User: The target is a polyketide cyclase from Xanthomonadales, and the binder is a nanobody. Where do they meet?

Target: MASKADIATEFLSLCASGKVREAYDRHVAENFRHHNAYFPGDRDALLTAMEQSAQSEPNKSFTVRQTIESADRVAVMSHLRRAQVDLEYAVVHILRFEQGRIVEMWDVAQEIPRDSPNQLGMF

Starting binder: QWQLVESGGGLVQAGGSLRLSCTASGFTVSNVDNGWYRQTAGNEREWVAFILQSGSTRYADSVKGRFTISRDNAKNTVYLQMNSLKPEDTAVYYCAADVFPYGYYSWGQGTPVTVSS

Backbone model:
């Protein structure tokens, strides 16, 4: 049985690798809504945005660094590299599940600066 | 509704300069990352330059040292100063607002640039 963390990891990895519609078909409910402040909150708006991103920036590297699963949701902290534009981010997604499918998502990110006084890094 | 309008394109001789402008409405340019891309017929859009919310800039290797991206927050406008232009810089130039984390872009309509020999 795949855990919520496994499903969340697969969903995000498929999206980052450009298989966005496959990720949504497999894991995301029809009544999905999201809370990224830059898009309308419906399923199709974010799906379209992610497909467009994958076409504009193929070959992003997305590595899940930790997950925290509790009750109906999982938090996923990931390292995102956008090699085309030479940027890196620490990204947190929170995904809420109903009946084995993702029904709601939040995300925040911080750009990882090239010079940081914190020698422990972001992970 | 987010809108981006490019201007400043045109015909220029090789070795010349142009300054492209991208004026935003519906959002504040300093709250997102902004970039310029270019496209020639039959090819995918090619990244040119990026300016982050922090003000840090990035450039594609093909334009480093010749192009400078900047922004004027008071005018809600992003600029691309293109110097030492070459015929291979001929393209339609698109301004983009980058809506994180997946690099989603809100695009303008494009402004054509032609660099003649």
């Amino acid at each position: 049985m795949a855990s919520k963390a496994d499903i969340a990891t697969e969903f995000l990895s498929l999206c980052a690798s450009g298989k966005v519609r496959e990720a949504y078909d497999r894991h995301v409910a029809e009544n999905f809504r999201h809370h990224n402040a830059y898009f309308p909150g419906d399923r199709d708006a974010l799906l379209t945005a992610m497909e467009q991103s994958a076409q504009s920036e193929p070959n992003k590297s997305f590595t899940v660094r930790q997950t925290i699963e509790s009750a109906d949701r999982v938090a996923v902290m990931s390292h995102l590299r956008r090699a085309q534009v030479d940027l890196e981010y620490a990204v947190v997604h929170i995904l809420r599940f109903e009946q084995g499918r993702i029904v709601e998502m939040w995300d925040v990110a911080q750009e990882i600066p090239r010079d940081s006084p914190n020698q422990l890094g972001m992970f | 509704q987010w809108q981006l309008v490019e201007s400043g394109g045109g015909l220029v001789q090789a070795g010349g300069s142009l300054r492209l402008s991208c004026t935003a409405s519906g959002f504040t340019v300093s709250n997102v990352d902004n970039g310029w891309y270019r496209q020639t017929a039959g090819n995918e859009r090619e990244w040119v330059a990026f300016i982050l919310q922090s003000g840090s800039t990035r450039y594609a290797d093909s334009v480093k040292g010749r192009f400078t991206i900047s922004r004027d927050n008071a005018k809600n406008t992003v600029y691309l100063q293109m110097n030492s232009l070459k015929p291979e810089d001929t393209a339609v130039y698109y301004c983009a607002a980058d809506v994180f984390p997946y690099g989603y872009y809100s695009w303008g309509q494009g402004t054509p640039v032609t660099v003649s020999s």

Reply: The target's site includes a largely hydrophobic strand surface (L80, L87, Y89, V91, A109), loop aromatics Y38 and F39, helical A49, S53 and S56, and charged residues including E57, R82, D86, D107 and E111. Numbering is sequential along each chain, with no antibody scheme. All structures and outcomes here are computed, and none is confirmed by experiment.

User: Binder R58, P101 and Y104 touch target R114, V91 and F39/A49, respectively. Does R58E+P101A+Y104R hurt or help binding?

Reply: It's predicted to hurt, so the start remains the running best. No reliable pose emerges. Losing nonpolar contact in CDR3 may outweigh removing the repulsion with target R114.

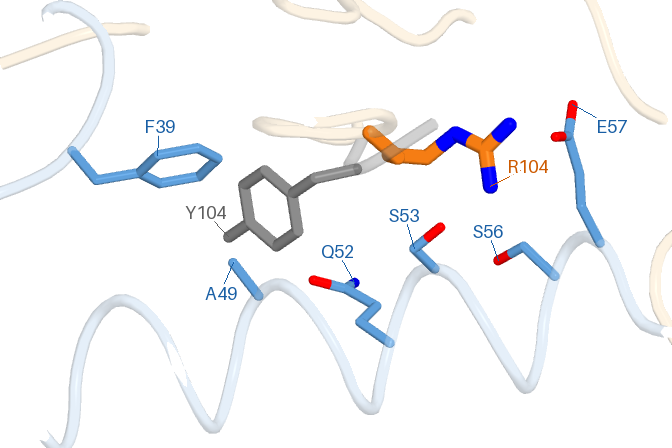
Y104R laid onto the earlier pose, with the old side chain gray, the new one orange, and target residues including F39 and A49 blue. In every panel, a dashed line is a polar contact in that particular model; only those that persist from model to model count as bonds in the text.

User: At the same positions, what's R58N+P101I+Y104T likely to do?

Reply: Likely nothing, so the start stays. Binder N58 hydrogen-bonds to target V85's backbone, I101 touches target L80, V91 and D107, and T104 makes backbone hydrogen bonds with target S56 and E57. Losses, including binder Y102's bond to target H93, may offset these gains.

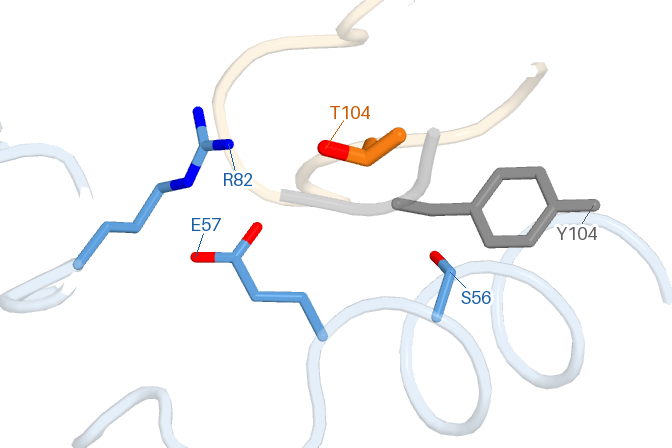
Y104T near target S56, E57 and R82, with the old binder laid onto the new pose.

User: Binder D98 forms a salt bridge with target R82, while Y104 lies against target F39 and A49. Tighter or looser binding after D98E+Y104G?

Reply: Looser, by prediction, and the variant is dropped. Without a dependable pose, contacts can't explain it, though glycine might make CDR3 too flexible.

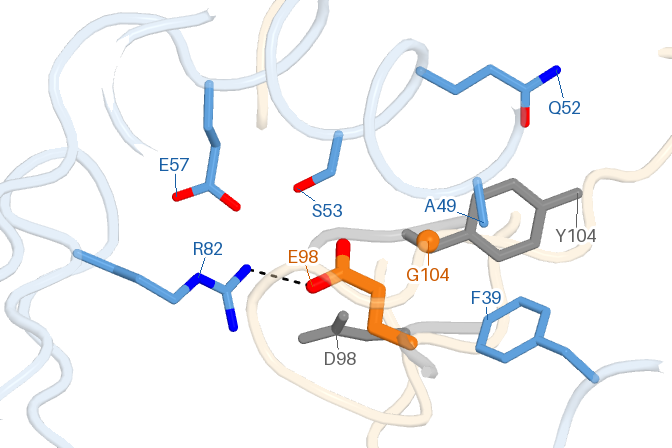
D98E+Y104G with target F39, A49 and R82.

User: Binder D33 hydrogen-bonds to target Y89. F100 touches target Y89 and A109, with a backbone bond to N36. Changing both along with Y104, does D33H+F100S+Y104S hurt or help?

Reply: It helps greatly in the prediction and becomes the running best. The pose shifts: H33 meets target L87 and hydrogen-bonds to E111, S100 touches target Y38 and F39, and S104 touches target F39 and bonds to A49's backbone. Binder Y37 gains hydrogen bonds to target S56 and Q84, and binder R58 a salt bridge to target D86, while binder W2, N31 and V32 leave target Y38. Smaller CDR3 side chains may permit a better seating, but no mutation can be credited alone.

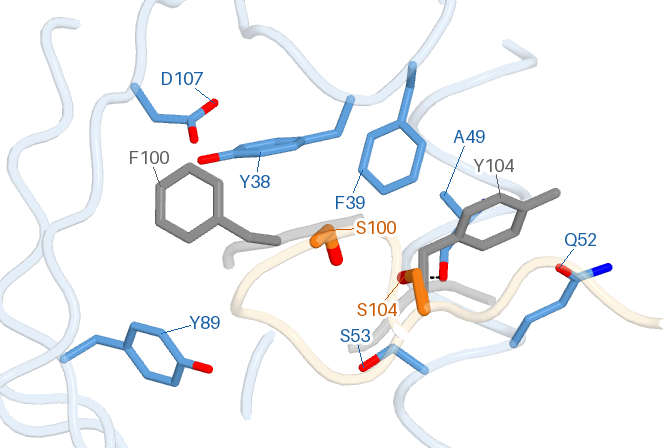
F100S+Y104S with target Y38, F39, A49 and Y89.

User: Binder Q53 has no stable contact, and D98 pairs with target R82. Y102 sits against target Y38, L80 and V91 and hydrogen-bonds to D107. What's Q53T+D98L+Y102I likely to do to binding?

Reply: Likely diminish it sharply, so it isn't kept. The pose is uncertain, but leucine can't form the salt bridge, and isoleucine lacks tyrosine's ring and hydroxyl.

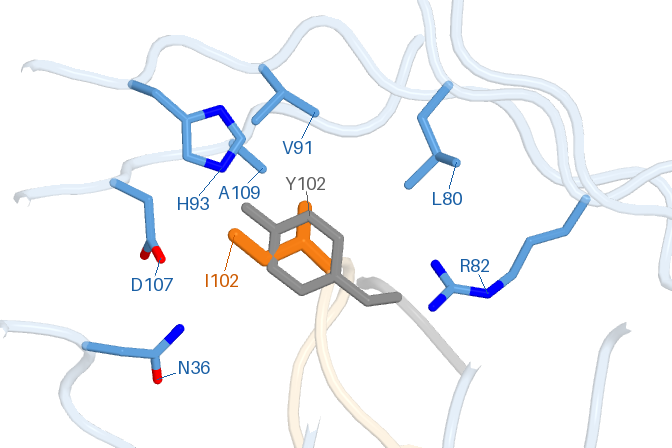
Y102I with target L80, V91 and D107.

User: Tighter or looser if that tyrosine alone changes, as Y102R?

Reply: Much looser, as modelled, so tyrosine stays. R102 touches target L80 and forms a salt bridge with D107, but loses Y38 and V91. Binder R58's bridge to target D86 also goes. Charge pairing apparently can't replace an aromatic ring in this partly hydrophobic pocket.

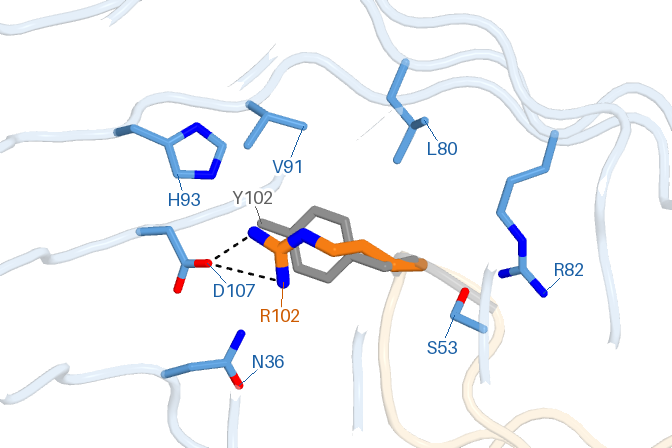
Y102R with target L80, V91 and D107.

User: Binder L52, in CDR2, rests on target L87. Does L52V hurt or help?

Reply: It's predicted to help, and joins the running best. V52 only grazes target L87, but binder F50 now packs there, and binder R58 bonds to target V85's backbone. The shorter side chain may let its neighbors settle closer.

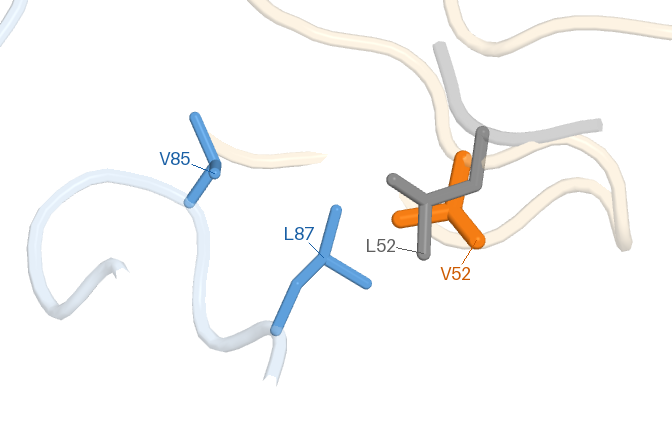
L52V with target V85 and L87.

User: Binder Y102 still touches target Y38, L80 and V91 and bonds to D107. What's Y102W likely to do?

Reply: Likely nothing, and tyrosine is retained. W102 keeps target L80 and makes backbone bonds with S53 and K60, while binder G103 gains one with target S56. These may compensate for the lost contacts, including the bond to target D107.

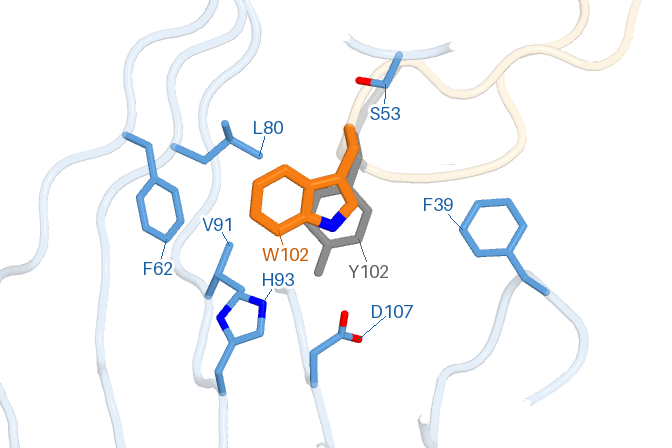
Y102W with target S53, L80 and D107.

User: Nearby, binder S104 touches target F39, and Y105 touches target S56 and hydrogen-bonds to E57 and R82. Tighter or looser after Y102Q+S104Y+Y105K?

Reply: Looser is the prediction, so nothing carries forward. Q102 still bonds to target D107, Y104 spreads over target F39, L46, M50 and S53, and K105 pairs with target E57 but approaches positive R82. That repulsion, the missing ring at 102 or binder Y37's lost hydrogen bonds could each contribute.

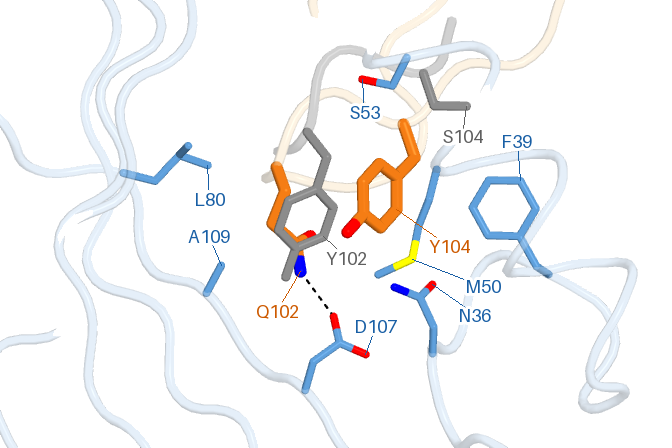
Y102Q+S104Y with target F39, M50, L80 and D107.

User: Binder S100 lies against target Y38 and F39, with Y102 in its pocket. Does S100P+Y102R hurt or help?

Reply: It's expected to hurt badly and is discarded. P100 meets target Y89, R102 lies against target M50 and S53, and binder H33 loses target L87 and E111. Y102R was already costly alone, so proline's share is unclear.

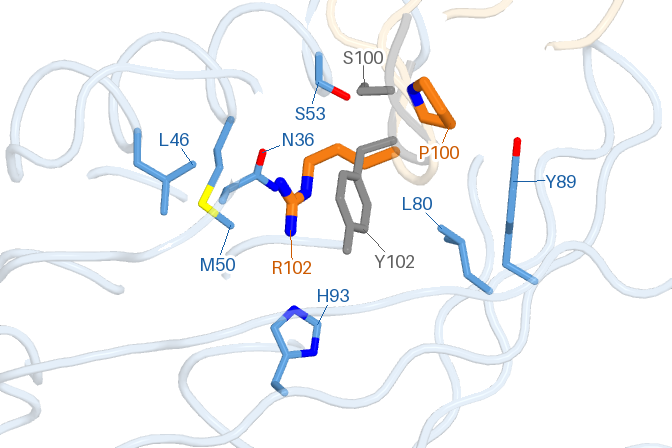
S100P+Y102R with target M50, S53 and Y89.

User: Binder V99 only brushes target Y38. What's V99Y likely to do to binding?

Reply: Likely diminish it greatly, so valine stays. Y99 packs against target Y38 and F39, but binder H33 trades target L87 and E111 for Y89, and binder Y37 loses its bond to target S56. The added bulk may lever the binder out of position.

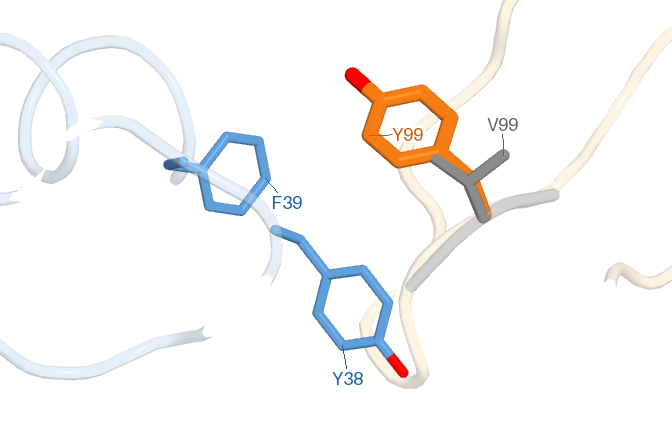
V99Y with target Y38 and F39.

User: Binder V32 has no lasting contact, and D98 bridges to target R82. Tighter or looser after V32R+D98E?

Reply: Tighter, by prediction, making this the running best. E98 keeps the bridge, and R32 finds no stable partner. Binder Y102 gains a backbone bond with target K60 and leaves Y38. Glutamate's reach may suit this pose, though it appeared in an earlier losing variant with Y104G. The contacts don't settle which mutation matters.

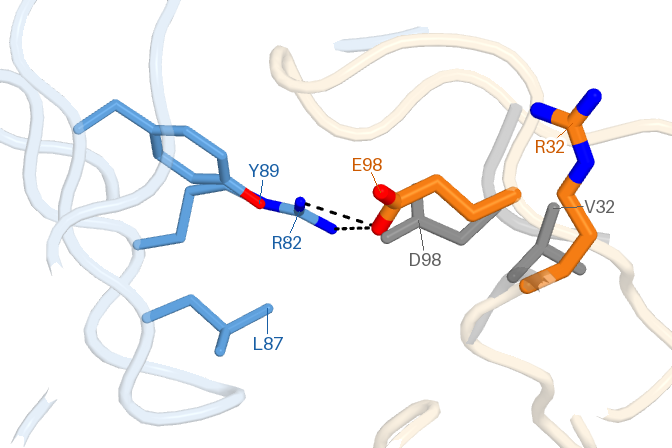
V32R+D98E with target R82, L87 and Y89.

User: Binder H33 touches target L87 and bonds to E111. R58 bonds to target V85's backbone and pairs with D86, although near R114. Does H33Q+R58W hurt or help?

Reply: It hurts predicted binding severely and is dropped. Q33 keeps target L87 and W58 touches target D86, but those polar bonds vanish. Binder W47 and F50 also lose target V85 and L87, respectively, suggesting the bonds help hold this patch together.

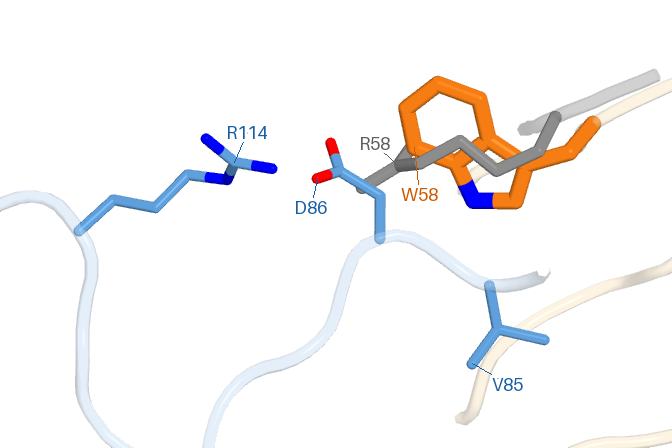
R58W with target V85, D86 and R114.

User: Binder Q53 remains free, Y102 touches target L80 and V91 and bonds to D107, and S104 touches target F39. What's Q53T+Y102F+S104G likely to do to binding?

Reply: Likely weaken it greatly, so the running best stands. T53 stays free, F102 occupies the pocket without the hydrogen bonds, and G104 skims target S53. Binder S100 and P101 lose target Y38. Either the missing hydroxyl or glycine's flexibility could unsettle CDR3.

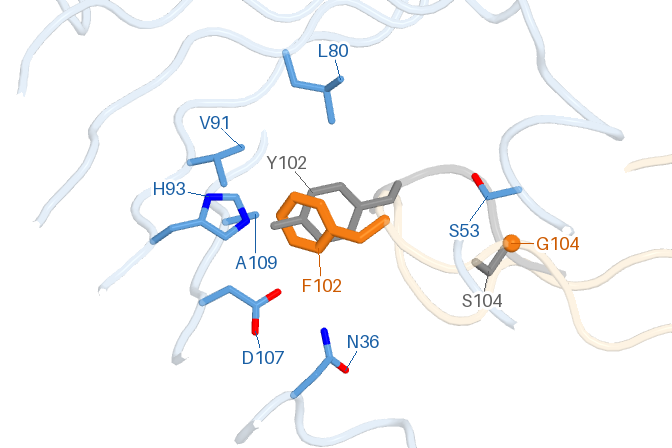
Y102F+S104G with target S53, L80, V91 and D107.

User: Binder N34 has no regular partner, E98 pairs with target R82, and Y102 bonds to target D107. Tighter or looser after N34M+E98L+Y102R?

Reply: Far looser, as computed, and it isn't kept. M34 makes no stable contact, L98 touches target R82 without pairing charges, and R102 bonds to target H93 and D107. Binder Y37 and Y105 lose bonds to target S56 and E57, respectively. Removing both the acid and the ring probably contributes.

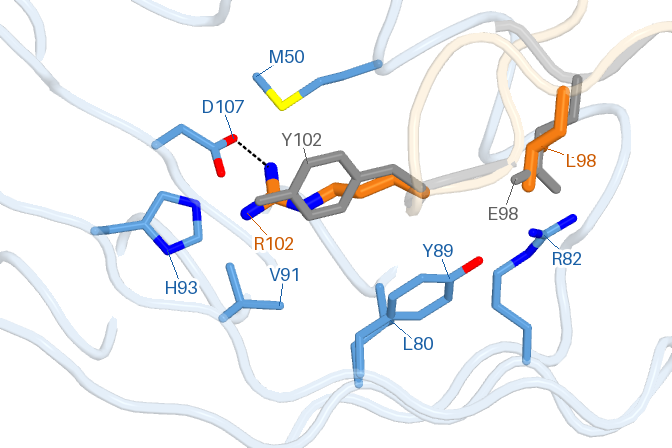
E98L+Y102R with target R82, H93 and D107.

User: With binder Q53 free, E98 at target R82 and S104 at target F39, does Q53T+E98L+S104Y hurt or help?

Reply: It's predicted to hurt a great deal and is set aside. T53 remains free, L98 merely rests on target R82, and Y104 covers target F39, A49, M50 and S53. The lost salt bridge is a plausible cause, though it isn't isolated.

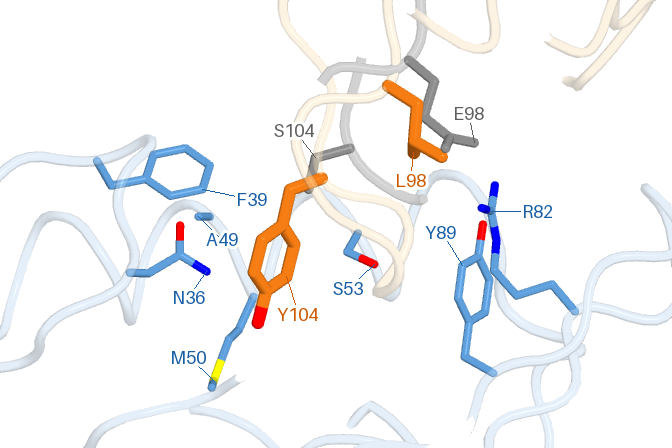
E98L+S104Y with target F39, M50 and R82.

User: What's S104Y alone likely to do to binding, replacing that serine beside target F39?

Reply: Likely diminish it, so serine stays. Y104 again adds target A49, M50 and S53, but binder Y102 loses its backbone bond with target K60, perhaps because the bulk displaces CDR3. The milder loss suggests that E98L or Q53T added to the previous one.

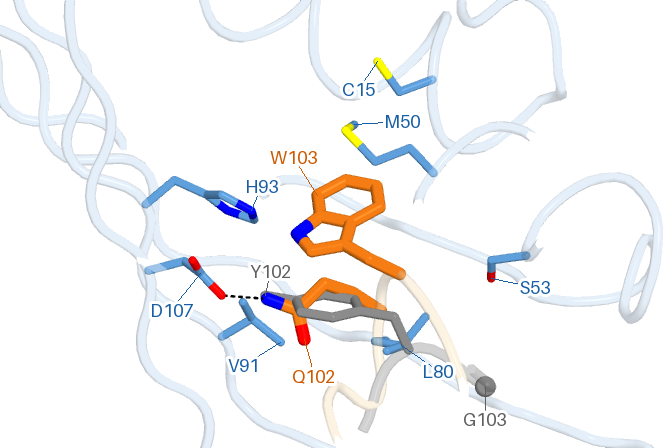
V52W+Y102Q+G103W is a separate variant, whose Y102Q+G103W mutations are drawn with target S53, L80 and D107.

User: Binder V52 grazes target L87, Y102 sits against target L80, V91 and D107, and G103 makes a backbone bond with target S53. Tighter or looser after V52W+Y102Q+G103W?

Reply: Much looser, by prediction, and it is dropped. No trustworthy pose emerges. The tryptophans may crowd positions suited to small residues, while glutamine removes the pocket's ring.

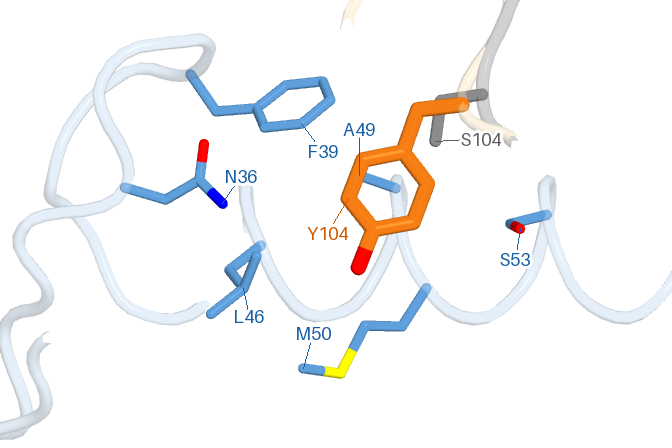
S104Y with target F39, A49, M50 and S53.

User: Which design is best overall?

Reply: The one carrying V32R+D33H+L52V+D98E+F100S+Y104S. It is predicted to bind far better than the start, with a confidently modelled interface.

Final binder: QWQLVESGGGLVQAGGSLRLSCTASGFTVSNRHNGWYRQTAGNEREWVAFIVQSGSTRYADSVKGRFTISRDNAKNTVYLQMNSLKPEDTAVYYCAAEVSPYGSYSWGQGTPVTVSS

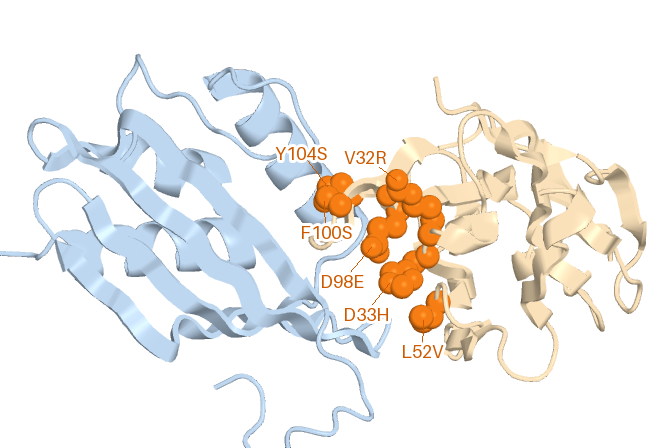
The final complex, with the target pale blue, the binder pale orange and side chains that differ from the start as orange spheres.

User: What does this target want from a binder?

Reply: The predictions favor an aromatic residue at binder 102, against target L80. Tyrosine also reaches target V91 and D107, and tryptophan does about as well. They favor an acid at binder 98 facing target R82, with binder Y105 bonding to target E57 and R82, and P101 resting on target Y38, Y89 and A109.

Outside CDR3, the favored pose pairs binder H33 with target E111, R58 with target D86, and Y37 with target S56 and Q84. Binder W47 and F50 supply aromatic packing around target V85 and L87.

Small residues appear to suit binder 52, 100 and 104, although the serines arrived together with H33 and both variants with glycine at 104 fared worse. The predictions argue against arginine at 102, tyrosine at 99 or 104 in this pose, and combinations that remove the salt bridges at 98 or 58. Extra local packing is a poor trade when it disturbs bonds elsewhere.